Q: The target is a Roadblock/LC7 domain-containing protein from Polyangiaceae.

Target sequence: MKNERRRKRSEMVQEAASLYLEAVIERNRIKAMALASDEGLLVAGAGDGYDHEWLAALGVVTGEPHFDGMIAEITRGEGMVSFDVPVHGRTLRLSAVGKSPPSLEDASAALSRIFAPLFGASTPVVATS

Starting minibinder: MSEEERILRAWKRALAGGFRSLARLLREAKSEEADKEVEELIAELEESFKAFREAEKAFKASQ

The two are predicted to dock like this:
């Protein structure tokens, strides 16, 4: 029972994150995006025609020339830009095919609101003050 | 899910793990021995990546 509710909440949050990424790629004419854990595990993705799990996994090695060939293959030649996004004291990795989104601060704020049901409980609470 | 699909998913996860391990090794490498280990790991990961992509293509074509 508790695992079922936690799983549903996680799925809802992951879907919301995917919808946010869809809005970002459309507004900024980005081909695809993937939001990943700091270990490269896919959390949410957007953009048809791209394997979001590969974007997430290779997003941790973006910028290392050794991986340029593999990154070019999974991005269909468009390349990928990746950067860290702070969300509730955790670090997530955001990767974008072709170019980065225009504002990291906006992405951090939006994702923090979306992930509050999952990550906010682990944030130290200054509740008694 | 089919046994083949489970194998492909496990293989993809292993490749992703390999990329993460290599990224850590590249950031930590400070010797010629480490550089050689990195080069060998890259070659192994590239070969496995190519093989995985072919197997994935064949699996999808069979669906």
């Amino acid at each position: 029972m508790k695992n079922e509710r936690r799983r549903k909440r996680s799925e809802m949050v992951q879907e919301a994150a995917s919808l946010y990424l869809e809005a970002v790629i459309e507004r900024n004419r980005i081909k695809a995006m993937a939001l990943a854990s700091d270990e490269g595990l896919l959390v949410a993705g957007a953009g048809d025609g791209y394997d979001h799990e590969w974007l997430a996994a290779l997003g941790v090695v973006t910028g290392e020339p050794h991986f340029d060939g593999m990154i070019a293959e999974i991005t269909r030649g468009e390349g990928m830009v990746s950067f860290d996004v702070p969300v509730h004291g955790r670090t997530l990795r955001l990767s974008a095919v072709g170019k980065s989104p225009p504002s990291l601060e906006d992405a951090s704020a939006a994702l923090s609101r979306i992930f509050a049901p999952l990550f906010g409980a682990s944030t130290p609470v200054v509740a008694t003050s | 899910m089919s046994e083949e699909e489970r194998i492909l998913r496990a293989w993809k996860r292993a490749l992703a793990g390999g990329f993460r391990s290599l990224a850590r090794l590249l950031r930590e490498a400070k010797s010629e021995e480490a550089d050689k280990e990195v080069e060998e790991l890259i070659a192994e990961l590239e070969e496995s990546f190519k093989a995985f992509r072919e197997a994935e293509k064949a699996f999808k074509a069979s669906q």

All structures and outcomes here are computed predictions, not measurements.

What does F49E, in the binder's second helix, do?

A: Predicted affinity is lower. Binder Phe49 rests against the target's Trp54, Met70, Glu73 and Ile74, and with glutamate there the candidate has no reliable docked arrangement. A negative charge probably suits this largely nonpolar patch poorly, especially beside Glu73. The starting design remains the parent, the best design so far, on which each candidate is built and against which it is judged.

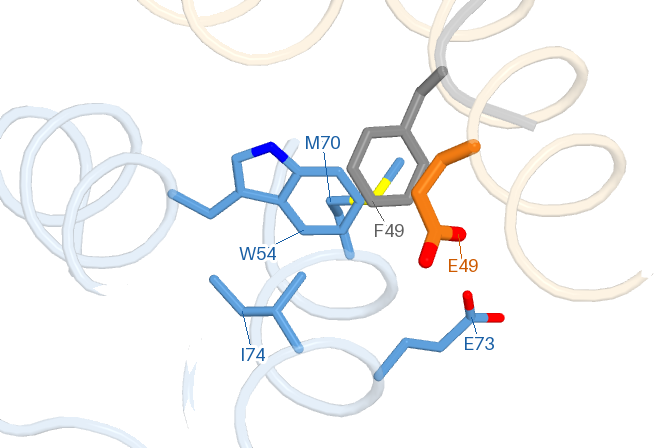
F49E, with the old side chain in gray, the new one in orange, and target Trp54, Met70, Glu73 and Ile74 in blue. The close-ups each come from a single predicted structure, whose polar contacts are dashed; the text follows the consensus of the predictions, so the two can differ.

Q: What about G17M, in the first helix?

A: This candidate is predicted to bind better and becomes the parent. Neither glycine nor methionine keeps a steady contact with the target, though binder Ala23 now meets target Val60. Methionine favors a helix more than flexible glycine does, so the benefit may come from steadying the first helix.

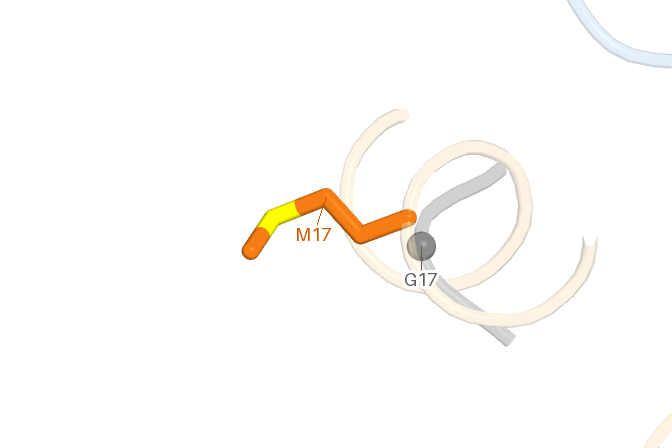
G17M, with no target residue near enough to draw.

Q: How does F19D fare, two residues along?

A: The modelled interaction gets much weaker. In the parent, Phe19 lies against target Leu58, Phe67 and Met70, whereas the aspartate candidate cannot be placed with confidence. Aspartate is short and charged, so it would likely leave this hydrophobic surface unfilled while paying a cost to shed its water.

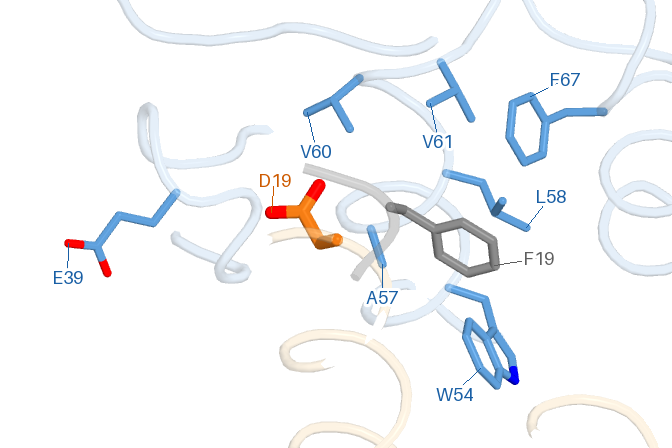
F19D laid onto the parent's pose, among target residues including Trp54, Leu58 and Phe67.

Q: And R53K, in the second helix?

A: It is expected to be a weaker binder. Binder Arg53 forms a salt bridge with target Glu73, while lysine only grazes Glu73 and Trp54. The charge is unchanged, which suggests that the pairing depends on arginine's longer reach and broad hydrogen-bonding tip.

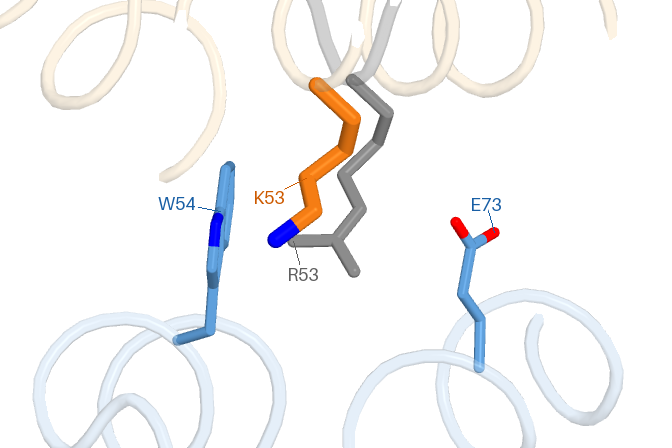
R53K beside target Trp54 and Glu73.

Q: What happens next door with F52Y?

A: Predicted affinity is higher, and Tyr52 joins Met17 in the parent. Both rings lean on target Trp54, so the contacts don't explain the gain. One possibility is that tyrosine preserves the aromatic contact while its hydroxyl is more comfortable facing water.

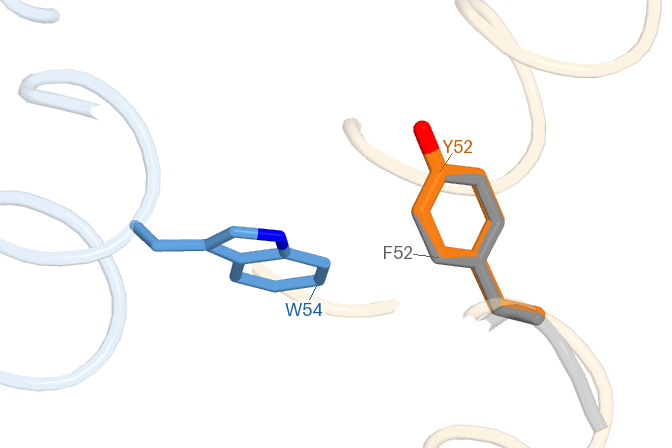
F52Y next to target Trp54.

Q: Does A34E, early in the second helix, change anything?

A: Predicted affinity is about the same, so the parent keeps Ala34. Neither residue has a lasting contact with the target, and both are at home in a helix, which may be why the added charge matters little.

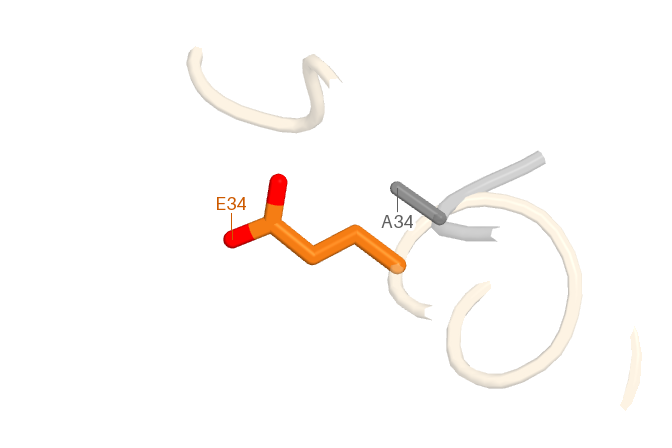
A34E, with no target residue within drawing range.

Q: What does reversing a first-helix charge with R13E do?

A: The modelled interaction is essentially unchanged, and Arg13 stays. Neither the arginine nor the glutamate engages the target consistently, so the reversal has no steady salt bridge across the interface to break.

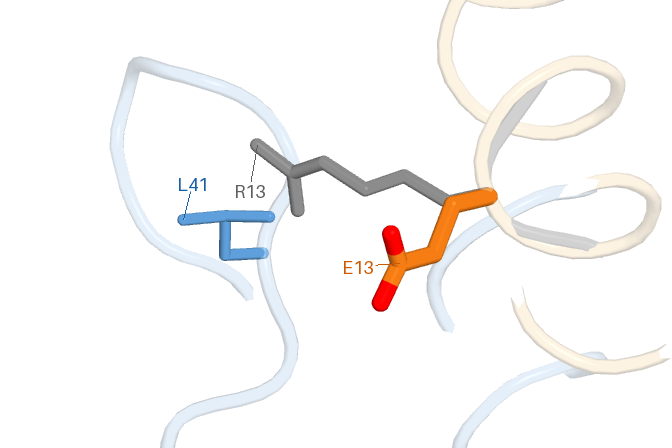
R13E near target Leu41.

Q: How about L15I, in the same helix?

A: It is predicted to bind about as well as the parent, which retains Leu15. Leucine and isoleucine both sit against target Trp54. They are equally large and nonpolar, and this contact appears indifferent to where the side chain branches.

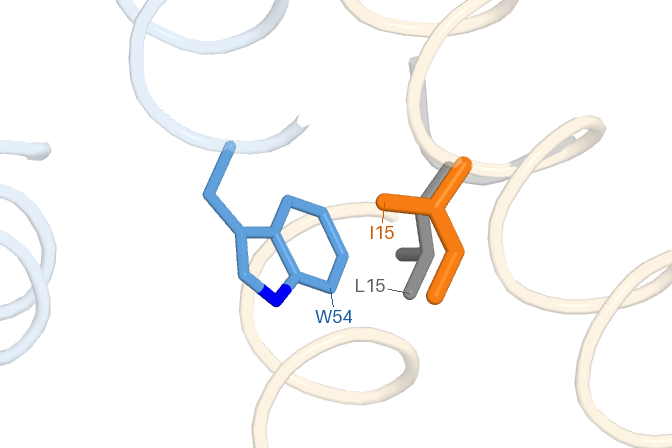
L15I alongside target Trp54.

Q: And E46D, in the second helix?

A: There is no clear shift in predicted affinity, so Glu46 is kept. Glutamate touches target Met70, and the shorter aspartate still does. With both the charge and the contact preserved, the extra carbon seems dispensable.

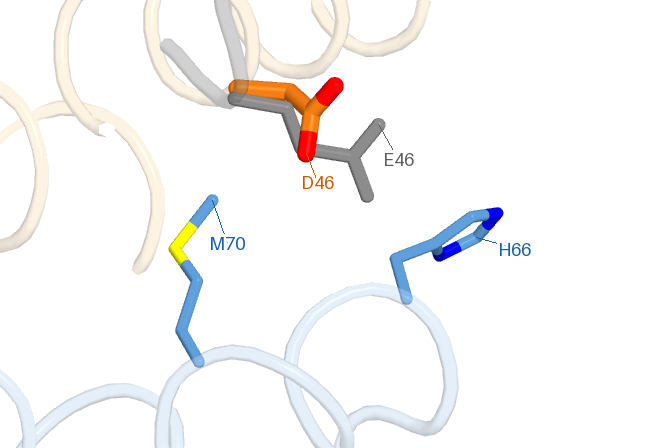
E46D with target His66 and Met70.

Q: What comes of E56N, farther along that helix?

A: Predicted affinity is much lower. Binder Glu56 lies close to target Asp51, another negative residue. Asparagine has no stable target contact, and elsewhere binder Arg20 picks up target Asp38. Removing a like-charge pairing would ordinarily help, so the contacts don't account for this result. Glu56 might support the binder's own helix, which asparagine favors less.

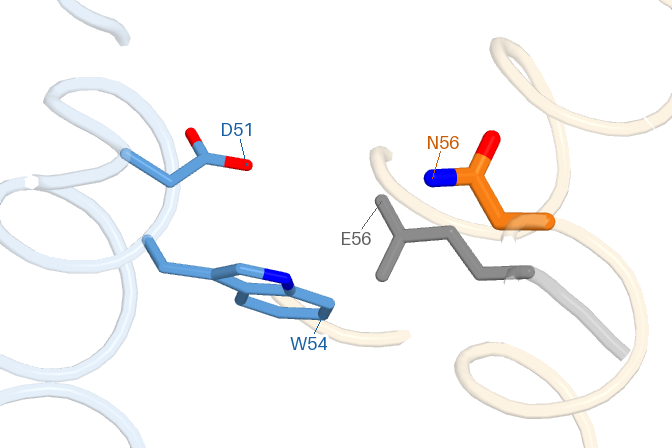
E56N near target Asp51 and Trp54.

Q: How does the first-helix mutation K12E turn out?

A: The candidate is predicted to bind far worse. Binder Lys12 makes salt bridges with target Asp51 and Glu53 and lies against Trp54. With glutamate, no dependable pose emerges. The likely cause is the loss of those bridges, perhaps compounded by placing a negative charge beside the target's acids.

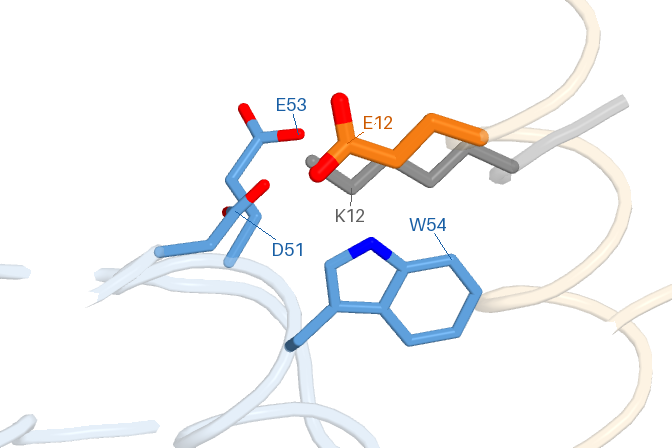
K12E with target Asp51, Glu53 and Trp54.

Q: What about A23G, later in that helix?

A: The modelled interaction gets weaker. The methyl group of binder Ala23 meets target Val60, whereas glycine only brushes Val61. Elsewhere, binder Phe19 gains target Trp54, and target Phe67 trades a contact with binder Ile42 for one with Leu26. Removing the methyl may cost both close packing and helix stability.

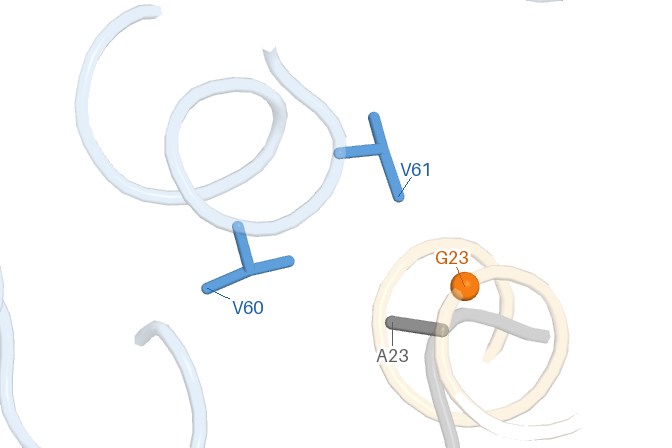
A23G beside target Val60 and Val61.

Q: Back at binder position 12, what does K12G do?

A: It is expected to be a much weaker binder. Glycine has no side chain to pair with target Asp51 and Glu53 or to cover Trp54, and the binder's placement is again uncertain. Since a neutral replacement also fares badly, repulsion is probably not the whole story for K12E: the lysine itself appears to contribute.

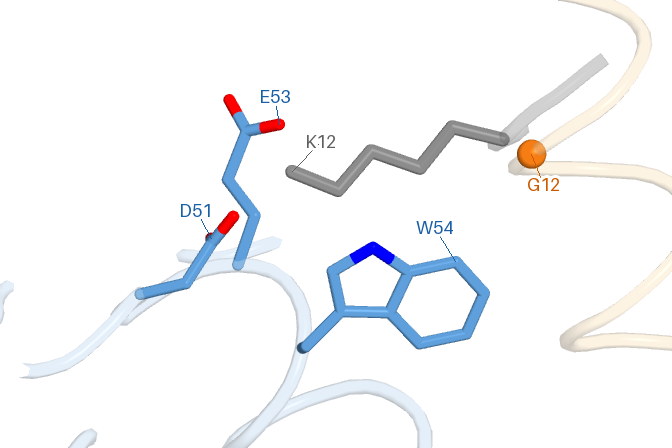
K12G with target Asp51, Glu53 and Trp54.

Q: And L26Y, toward the end of the first helix?

A: Predicted affinity is far lower. Binder Leu26 contacts target Glu64, and tyrosine keeps that contact while also touching and hydrogen-bonding to His66. Binder Lys12 gains packing against target Asp51, as does Arg20 against target Leu41 and Ala57. However, Lys12 loses its salt bridge to target Glu53, and binder Leu15 and Phe19 part from target Trp54 and Phe67, respectively. The larger ring may shift the binder, giving up more than the new hydrogen bond returns.

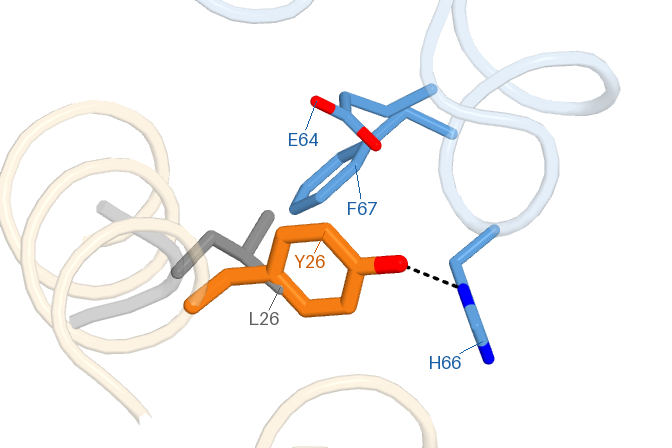
L26Y, with the parent laid onto the new pose, near target Glu64, His66 and Phe67.

Q: What does F49M do in the second helix?

A: The modelled interaction becomes much weaker. Methionine keeps Phe49's contacts with target Trp54 and Met70 and adds Leu58, but no longer reaches Glu73 or Ile74. New packing of binder Lys12 against target Glu53, and of binder Arg13 against target Leu41, does not compensate. Together with F49E, this suggests that the site needs the broad, rigid ring, and that being nonpolar is not enough.

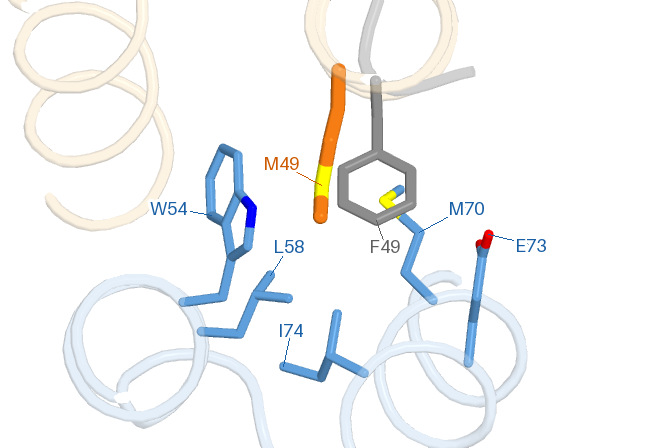
F49M among target Trp54, Leu58, Met70, Glu73 and Ile74.

Q: How does A23M, in the first helix, compare with the parent?

A: Predicted affinity is roughly level, and Ala23 remains. Methionine extends beyond target Val60 to Val61 and Glu64. Binder Arg13 also meets target Leu41, while binder Arg20 touches target Asp38 and hydrogen-bonds to the backbone of Ser37. Read alongside A23G, this implies that a small, helix-friendly side chain already does the job, and that extra contacts need not bring a benefit.

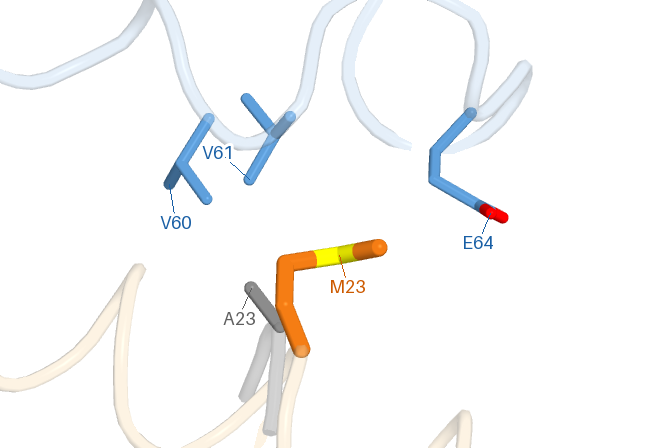
A23M beside target Val60, Val61 and Glu64.

Q: What about F19M, one turn earlier?

A: This candidate is predicted to bind worse. In the current parent, Phe19 contacts target Ala57, Leu58, Phe67 and Met70. Methionine holds Ala57 and Leu58 and adds Trp54, but lets go of Phe67 and Met70. Binder Leu15 and Leu22 also lose target Trp54 and Phe67, respectively, while binder Ala23 moves from target Val60 to Val61 and binder Arg20 gains target Leu41 and Ala57. The ring probably spans this patch better than a flexible chain, though a nonpolar substitute seems less disruptive than aspartate.

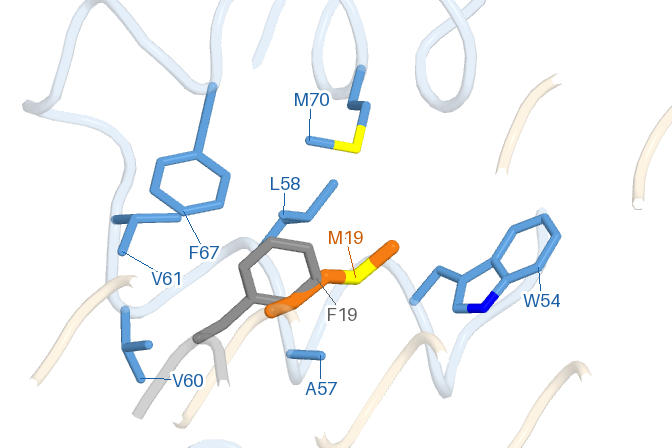
F19M among target residues including Trp54, Ala57, Leu58, Phe67 and Met70.

Q: And S21V, also in the first helix?

A: The modelled interaction gets stronger, and Val21 is carried forward. Neither serine nor valine holds a contact with the target. Elsewhere, binder Phe19 gains target Trp54, and the binder's Glu39 touches and hydrogen-bonds to target His66, while binder Leu22 and Ala23 lose target Phe67 and Val60, respectively. The effect looks indirect, perhaps a change in how the helices settle, but the contacts leave the cause open.

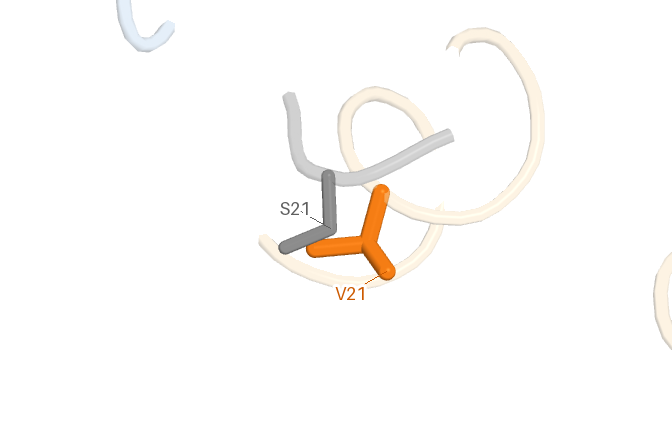
S21V, with no target residue close enough to show.

Q: Which design is best overall?

A: The one carrying G17M/S21V/F52Y, which is predicted to bind far better than the starting design and has a confidently modelled interface.

Its sequence: MSEEERILRAWKRALAMGFRVLARLLREAKSEEADKEVEELIAELEESFKAYREAEKAFKASQ

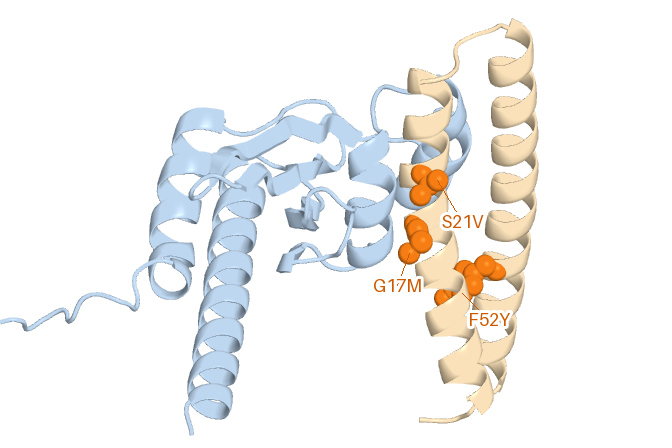
The whole final complex, with the target in pale blue, the binder in pale orange and the side chains that differ from the start as orange spheres.

Q: What does this target want from a binder?

A: The predictions favor an aromatic center flanked by positive charges. Binder Phe19 covers target Trp54, Ala57, Leu58, Val61, Phe67 and Met70, and binder Phe49 covers target Trp54, Met70, Glu73 and Ile74. At both positions, phenylalanine is preferred to methionine or the acid tried. Binder Lys12 pairs with target Asp51 and Glu53, and binder Arg53 with target Glu73.

Around target Trp54, the predictions favor tyrosine over phenylalanine at binder position 52 and accept leucine or isoleucine at 15. Alanine or methionine serves at 23. Away from direct contact, they prefer Met17 and Val21, possibly for the binder's own structure, and tolerate glutamate at 13 or 34.

They argue against removing or reversing the charge of Lys12, shortening Arg53 to lysine, trimming Ala23 to glycine and enlarging Leu26 to tyrosine. They also strongly favor keeping Glu56 over asparagine, despite its closeness to the target's Asp51.